# Designing a minibinder against alpha-ribazole phosphatase

The target, alpha-ribazole phosphatase: MAVTLLRHTRLNVAPGICYGVSDIELAESFDREAGAILEELPDFDRIVTSPLSRCRRLADYIAAHTNRTVSEEIRVREMDFGRWEGQPWSDIPRVEIDAWAEDFLHSCPHGGESVAMLRARVLDALRDYRTTDGHTLIVTHAGVIKAALAANETAESHAVGIDFGAFVTLID

The starting binder, 83 residues long: SKVKKLRKKIIKKIKKLREEYEKKGKKPITEKEKEELKELIDKINPPLLEGIHEIISDKNFDSEKLLKYVNLYLFLSDSTPEQ

A model of the two together, with the target as the first chain:
Amino acid sequence: MAVTLLRHTRLNVAPGICYGVSDIELAESFDREAGAILEELPDFDRIVTSPLSRCRRLADYIAAHTNRTVSEEIRVREMDFGRWEGQPWSDIPRVEIDAWAEDFLHSCPHGGESVAMLRARVLDALRDYRTTDGHTLIVTHAGVIKAALAANETAESHAVGIDFGAFVTLID
Amino acid sequence: SKVKKLRKKIIKKIKKLREEYEKKGKKPITEKEKEELKELIDKINPPLLEGIHEIISDKNFDSEKLLKYVNLYLFLSDSTPEQ
Repeated sequence: MAVTLLRHTRLNVAPGICYGVSDIELAESFDREAGAILEELPDFDRIVTSPLSRCRRLADYIAAHTNRTVSEEIRVREMDFGRWEGQPWSDIPRVEIDAWAEDFLHSCPHGGESVAMLRARVLDALRDYRTTDGHTLIVTHAGVIKAALAANETAESHAVGIDFGAFVTLID
Repeated sequence: SKVKKLRKKIIKKIKKLREEYEKKGKKPITEKEKEELKELIDKINPPLLEGIHEIISDKNFDSEKLLKYVNLYLFLSDSTPEQ
């Protein structure tokens, strides 16, 4: 039983804009990036995707080239950043950043999701797919992959980098 | 990847500075050490670097607050090579 977590490709968005559940267009390099991903992916049996279009389009591209089915999984959508969505990071009040830094797991200054809420839904989804026979490809987002890989609830364990179009395989 | 290596460099540098700061009677970090850390963090270019720069510039080096801030920034944003 195996799960591969794949981060969507680059986005058409200005640098320094906060986004999570907001639907953002893919960059014009999509076909090149998706093609490169296909060459690198391990064999898999099915595709599960975040419903956000930046993931769904990549999942559909992969499905078309591998004859695999695609299903949507809302629990692997990106973190909801509430009031911060669409704002330049530079416009976010420092006091709200300080509050989150002081309580990484539970603080929710933007009114969306805390890290604890994100972790709960991601780990719940992974439990289902890691106990499913075969190999599931999950097309998802950076925040989700960080929560999936975190060894514990600390900020340090969640500060893992994952590049656009990169993936990690979890084997049971 | 270059991003993963850069993130590790930043965390390692901060931890080393914390150890030296504690062992040396909590003497302030040097201007050179401040610039080296700022240079590493600027390569990641998280959108909220001002908070990090304020912590680095404080005459009392608060390495625990810095780690909290840096780890949150690393969680919130992944740098791309084009940024």

The site combines nonpolar target side chains, including Phe81, Trp89, Ile97, Trp100 and Phe104, with charged ones such as Arg94, Asp98, Lys146 and Glu156. The binder meets it mainly through helix 4. All structures and outcomes here are computed, not measured.

Each trial makes replacements in the reference, the best binder so far, and is judged against it.

## Trial 1

Is this binder improved by Phe75→Asp + Pro81→Tyr? It appears not; predicted binding is far worse.

The variant has no reliable pose. In the reference, binder Phe75 nestles among target Met79, Trp100, Phe104, Val115, Lys146 and His158, while Pro81 makes no lasting contact. Putting a charge in that largely nonpolar pocket is the likelier problem, although neither replacement is tested alone.

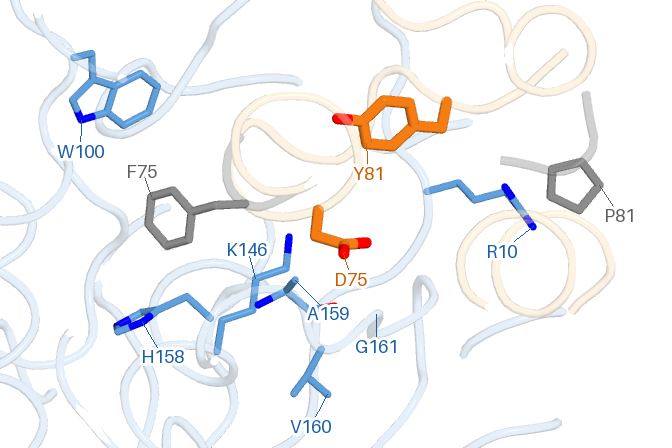
Phe75→Asp + Pro81→Tyr near target Trp100, Lys146 and His158, with old side chains gray, new ones orange and target residues blue. In every panel, a dashed line is a polar contact in that particular model; the text counts only contacts that most of the models share.

## Trial 2

Weaker or stronger: the binder with Leu48→Tyr + Lys68→Tyr? Weaker, the prediction says.

Binder Leu48 lies against target Trp89 and Ile97; tyrosine keeps Ile97 but trades Trp89 for Arg94. On helix 4, Tyr68 only grazes target Ala101 and cannot form lysine's salt bridge to target Glu102. Binder Glu82 also loses its bridge to target Arg10. Either replacement could be responsible.

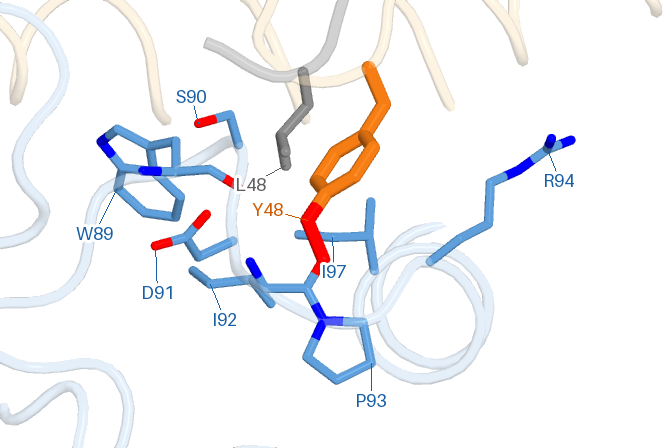
Leu48→Tyr beside target Trp89, Arg94 and Ile97.

## Trial 3

What is the call on Ile11→Lys + Leu72→Asp: keep, cut or indifferent? Cut; modelled binding falls sharply.

No dependable pose emerges. Binder Ile11, on helix 1, has no steady partner in the reference, but Leu72 rests on target Trp100, Ala101 and Phe104. Aspartate is costly to strip of water against such a surface, making it the main suspect.

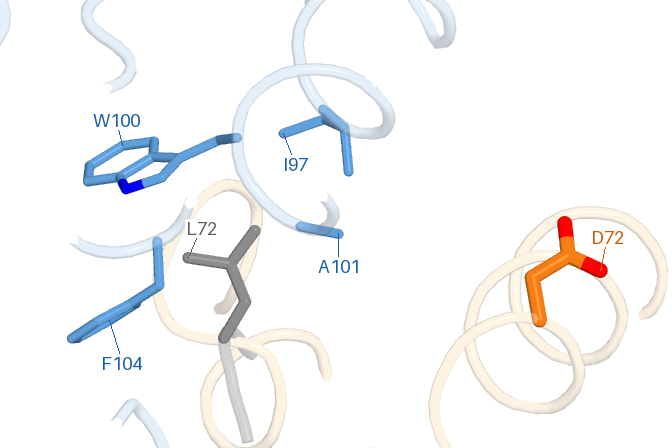
Leu72→Asp, laid onto the earlier design's pose, near target Trp100, Ala101 and Phe104.

## Trial 4

Any binding penalty from Leu48→Gly + Asn71→Ala? None is predicted; it is a bonus, and this becomes the reference.

Glycine gives up the binder loop's contacts from position 48 to target Trp89 and Ile97, while Ala71 keeps asparagine's partners, target Ala155 and Glu156. Binder Asp78 loses its salt bridge to target Lys146, but helix 1 gains ground: Lys4 reaches target Gly161, and Ile11 and Lys15 reach Glu156. Smaller side chains may let the binder settle closer, though the credit cannot be divided.

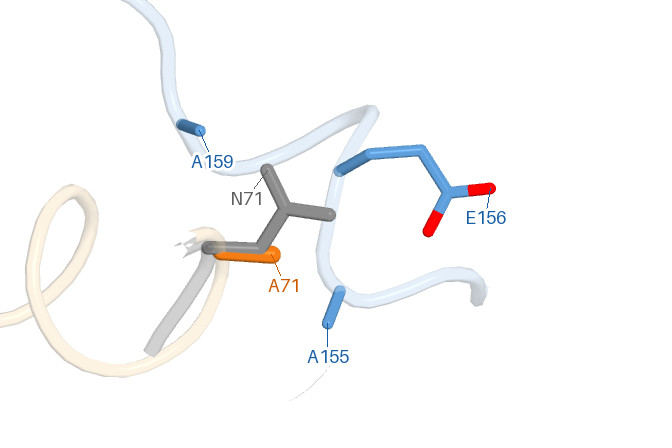
Asn71→Ala facing target Ala155, Glu156 and Ala159.

## Trial 5

Does Ser79→Asn undermine what the reference already does well? No, it keeps pace in the prediction, and the reference stands.

Near the end of helix 4, serine touches target Gly161 and hydrogen-bonds to the backbone of Ile162. Asparagine lies against target Phe81 instead. Binder Arg18 gains a salt bridge to target Glu156 while binder Glu54 loses one to Arg94, so the changes may cancel.

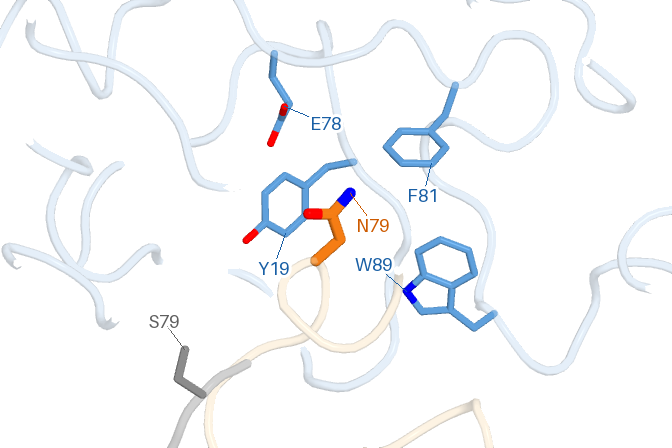
Ser79→Asn near target Tyr19, Glu78 and Phe81, with the old binder laid onto the new pose.

## Trial 6

Is this binder improved by Lys4→Glu? It appears not; predicted binding hardly changes.

Lysine on helix 1 touches target Gly161. Glutamate hydrogen-bonds to that residue's backbone and leans on target Val160. Neither forms a salt bridge, which may explain why reversing the charge matters so little.

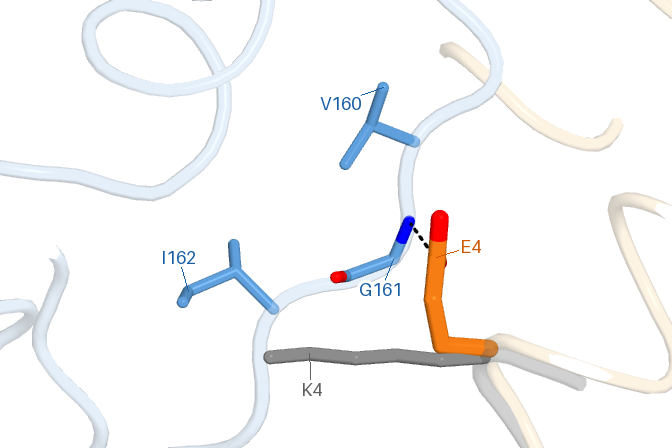
Lys4→Glu beside target Val160 and Gly161.

## Trial 7

Weaker or stronger: the binder with Leu76→Gln? Weaker, as modelled.

Leucine on helix 4 sits among the rings of target Phe81, Trp89 and Trp100. Glutamine retains only Trp89, adding a hydrogen bond to it. That bond apparently cannot repay the lost nonpolar packing.

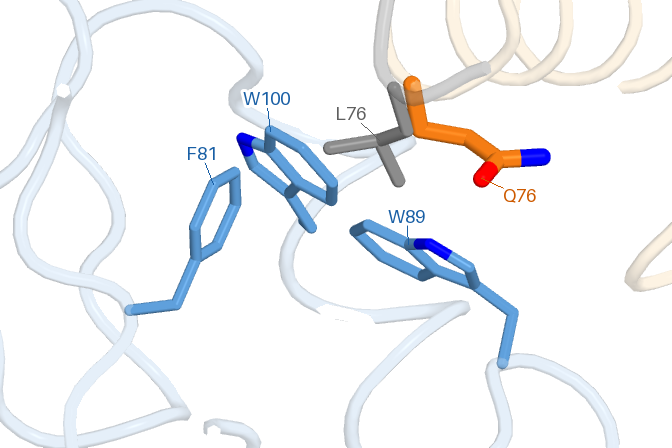
Leu76→Gln among target Phe81, Trp89 and Trp100.

## Trial 8

Keep, cut or indifferent on Glu50→Gln + Glu82→His? Indifferent; computed binding is about flat, so neither is carried forward.

Binder position 50, on helix 3, makes no regular contact in either form. In the tail, His82 exchanges glutamate's salt bridge to target Arg10 for contact with Pro15. That bridge seems dispensable, though a new one between binder Arg18 and target Glu156 may compensate.

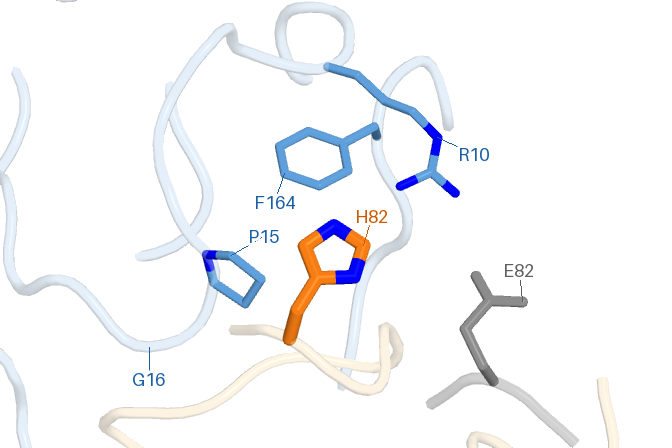
Glu82→His near target Arg10 and Pro15, with the old binder laid onto the new pose.

## Trial 9

Any binding penalty from Lys15→His + Leu74→Tyr? Yes, a penalty is predicted.

Binder His15 hydrogen-bonds to target Glu156, which lysine simply rests against. Tyr74 keeps leucine's contact with target Ala159 and its backbone bond to Lys146. Elsewhere, binder Arg7 loses its hold on target Ala159 and Gly161, while binder Asp78 regains its bridge to Lys146. The larger ring might displace helix 1, but these mixed changes do not settle the cause.

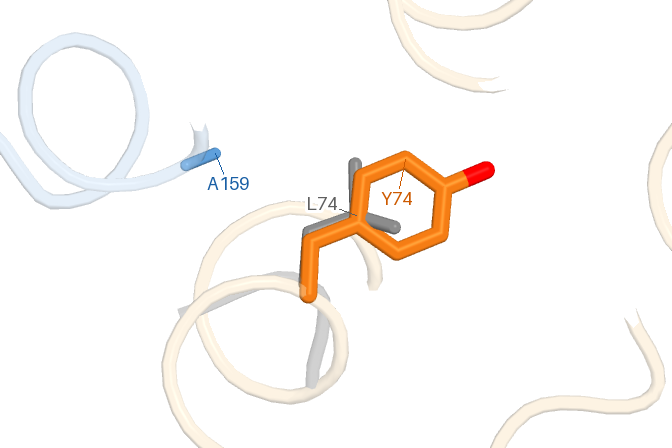
Leu74→Tyr next to target Ala159.

## Trial 10

Does Leu72→Pro undermine the reference's strengths? Yes, severely, according to the prediction.

The binder no longer finds a convincing pose. Proline lacks leucine's reach toward target Trp100, Ala101 and Phe104, and cannot donate the backbone hydrogen bond a helix needs. Lost packing and a distorted helix 4 probably both contribute.

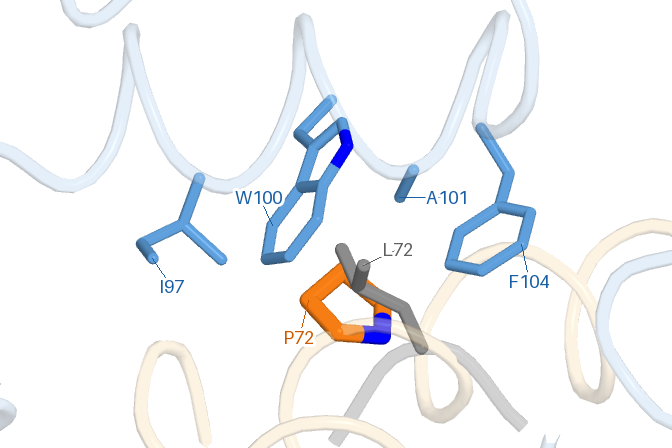
Leu72→Pro near target Ile97, Trp100, Ala101 and Phe104.

## Trial 11

Is this binder improved by Gly51→Gln? It appears so; predicted binding strengthens, and this is the new reference.

Glycine on helix 3 scarcely reaches target Arg94. Glutamine lies along it and hydrogen-bonds to target Asp98, while binder Arg7 gains a bond to the backbone of target Val160. A long, neutral, polar side chain seems well suited to this charged patch.

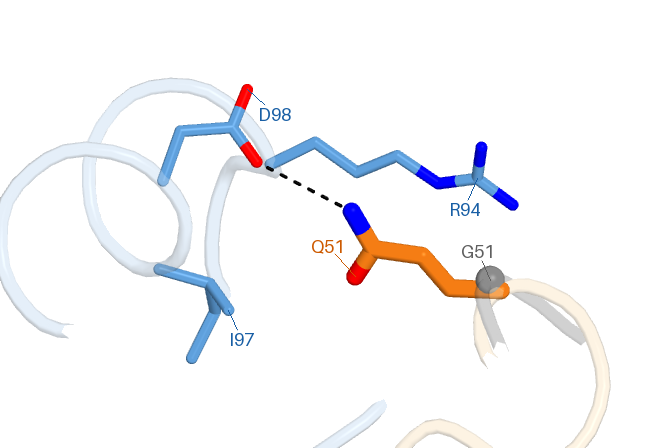
Gly51→Gln beside target Arg94, Ile97 and Asp98.

## Trial 12

Weaker or stronger: the binder with Ser63→Ala + Ser79→Asn? Stronger by prediction, and both are carried forward.

Binder position 63 stays clear of the target, though alanine may steady helix 4. Ser79 now only brushes target Asp163, whereas Asn79 hydrogen-bonds to target Glu78 and the backbone of Tyr19, and touches Phe81. Binder Asp78 also engages target Tyr19 and Ala142.

This polar network is a plausible source of the gain. Yet Ser79→Asn alone is neutral in trial 5, so any benefit may depend on binder Gln51 or Ala63.

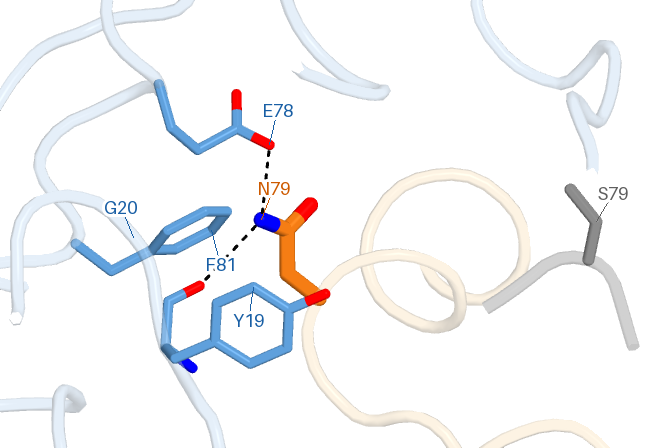
Ser79→Asn near target Tyr19, Glu78 and Phe81, with the old binder laid onto the new pose.

## Trial 13

Your call on Lys4→Asn: keep, cut or indifferent? Indifferent; expected binding stays level, and lysine remains.

Asparagine keeps lysine's current contact with target Val160 and adds a hydrogen bond to the Gly161 backbone, while binder Ser1 loses its bond to target Asp163. Together with trial 6, this suggests that position 4 accepts varied polar residues.

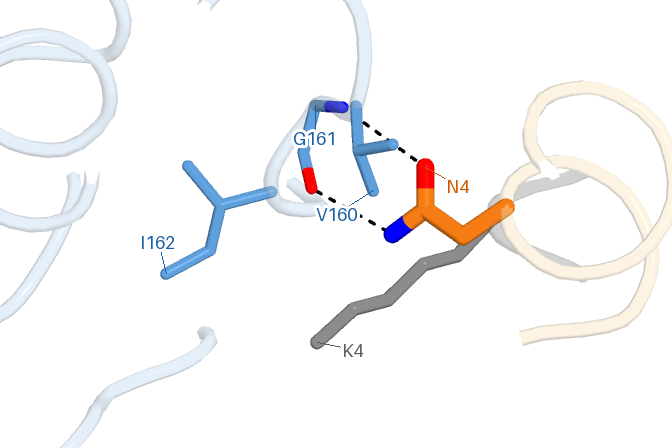
Lys4→Asn beside target Val160 and Gly161.

## Trial 14

Any binding penalty from Tyr21→Glu? None is predicted, and no bonus either, so the reference holds.

Neither side chain at this helix 1 position engages the target, which probably explains why even exchanging a ring for a charge has little effect.

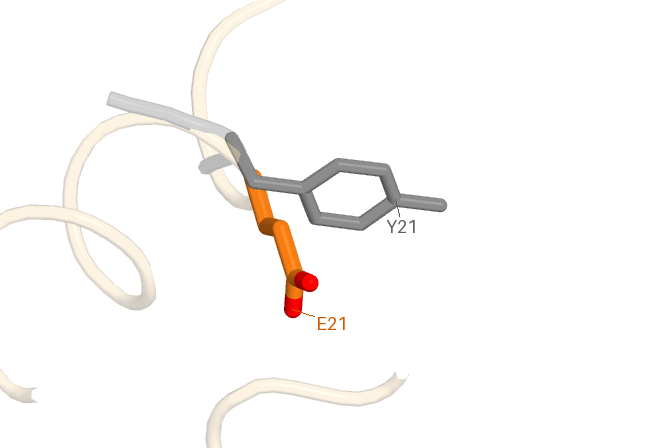
Tyr21→Glu, with no target residue close enough to be drawn.

## Trial 15

Does Tyr69→Lys + Thr80→Val undermine what the reference does well? Yes, modelled binding weakens.

Tyr69 on helix 4 covers target Ile97, Asp98 and Ala101 and hydrogen-bonds to Asp98. Lysine forms a salt bridge with Asp98 but loses Ile97. In the binder's tail, Val80 keeps threonine's contacts with target Gly16, Cys18 and Trp89 but drops Ile17. This pair alone cannot show which loss matters.

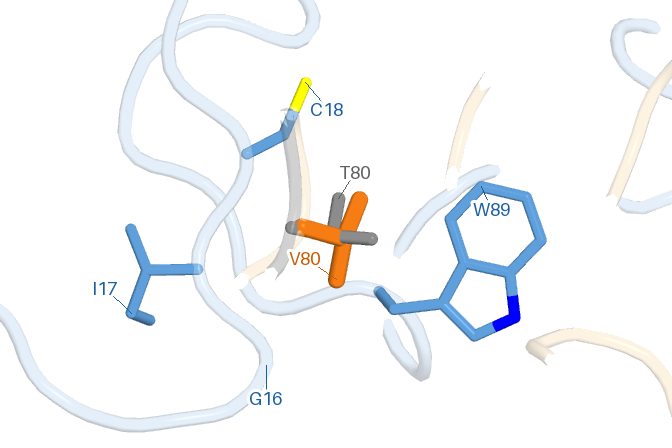
Thr80→Val near target Gly16, Ile17, Cys18 and Trp89.

## Trial 16

Is this binder improved by Tyr69→Lys alone? It appears not; predicted binding worsens.

Lysine again bridges to target Asp98 and leaves Ile97, and binder Gln51 loses its own bond to Asp98. This replacement could therefore account for the decline in trial 15. Tyrosine's broad ring and hydroxyl seem worth more than a salt bridge here.

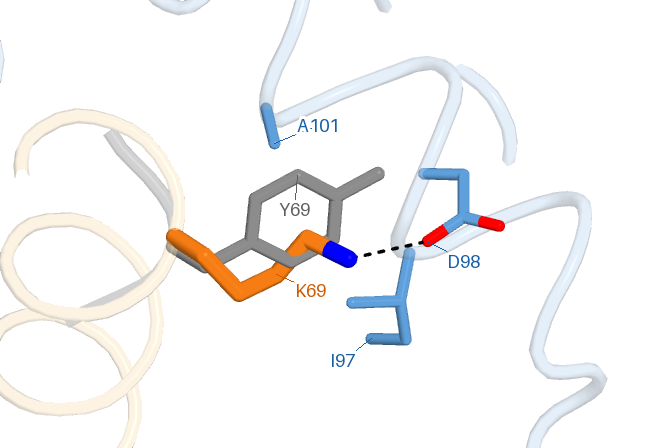
Tyr69→Lys facing target Ile97, Asp98 and Ala101.

## Trial 17

Weaker or stronger: the binder with Gly48→Lys + Leu72→Phe? Much weaker, the prediction says.

Binder Lys48, like glycine, only skims target Trp89, now also brushing Ser90 and Ile92. Phe72 keeps leucine's contacts with target Ile97, Trp100 and Ala101 and adds Phe104, while binder Tyr69 loses Ile97. Crowding by the ring or loss of glycine's flexibility is possible, but the contacts do not explain so large a drop.

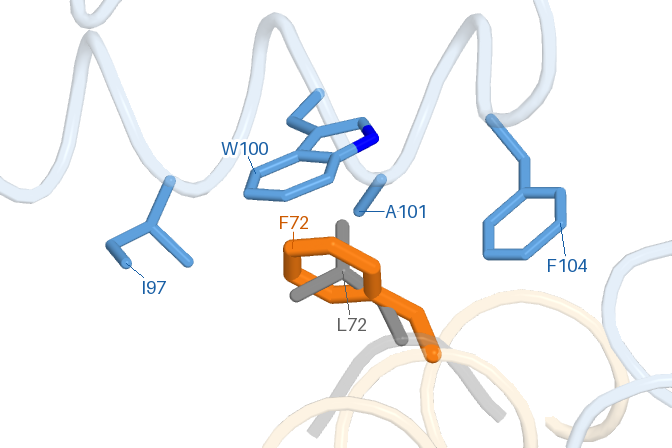
Leu72→Phe against target Ile97, Trp100, Ala101 and Phe104.

## The best design

The best binder comes from trial 12 and carries Leu48→Gly + Gly51→Gln + Ser63→Ala + Asn71→Ala + Ser79→Asn. Its interface is confidently modelled, and its predicted binding is far better than the starting binder's.

Its sequence: SKVKKLRKKIIKKIKKLREEYEKKGKKPITEKEKEELKELIDKINPPGLEQIHEIISDKNFDAEKLLKYVALYLFLSDNTPEQ

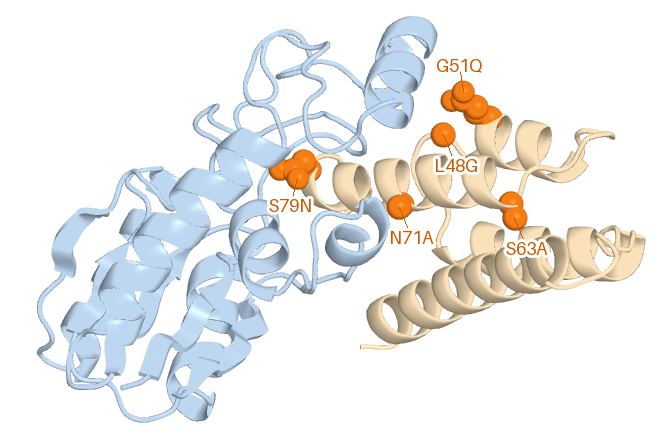
The whole final complex, with the target pale blue, the binder pale orange and side chains that differ from the start as orange spheres.

## What this target wants

The predictions favor a nonpolar core on binder helix 4: Phe75 in the pocket lined by target Met79, Trp100 and Phe104, Leu72 against Ile97 and Trp100, and Leu76 among the target's aromatic rings. Every variant that changes Leu72 fares far worse, though only proline is tested alone.

Around that core, they favor side chains that both pack and hydrogen-bond: binder Tyr69 and Gln51 at target Asp98 and, in the final setting, binder Asn79 at target Tyr19 and Glu78. Small residues at binder positions 48 and 71 are favored as a pair, while positions 4 and 21 tolerate the replacements tried.

They argue against putting charged or polar groups in the core, proline in mid-helix, and probably extra bulk at binder positions 48, 72 and 74. Above all, they discourage giving up nonpolar packing to gain a hydrogen bond or salt bridge.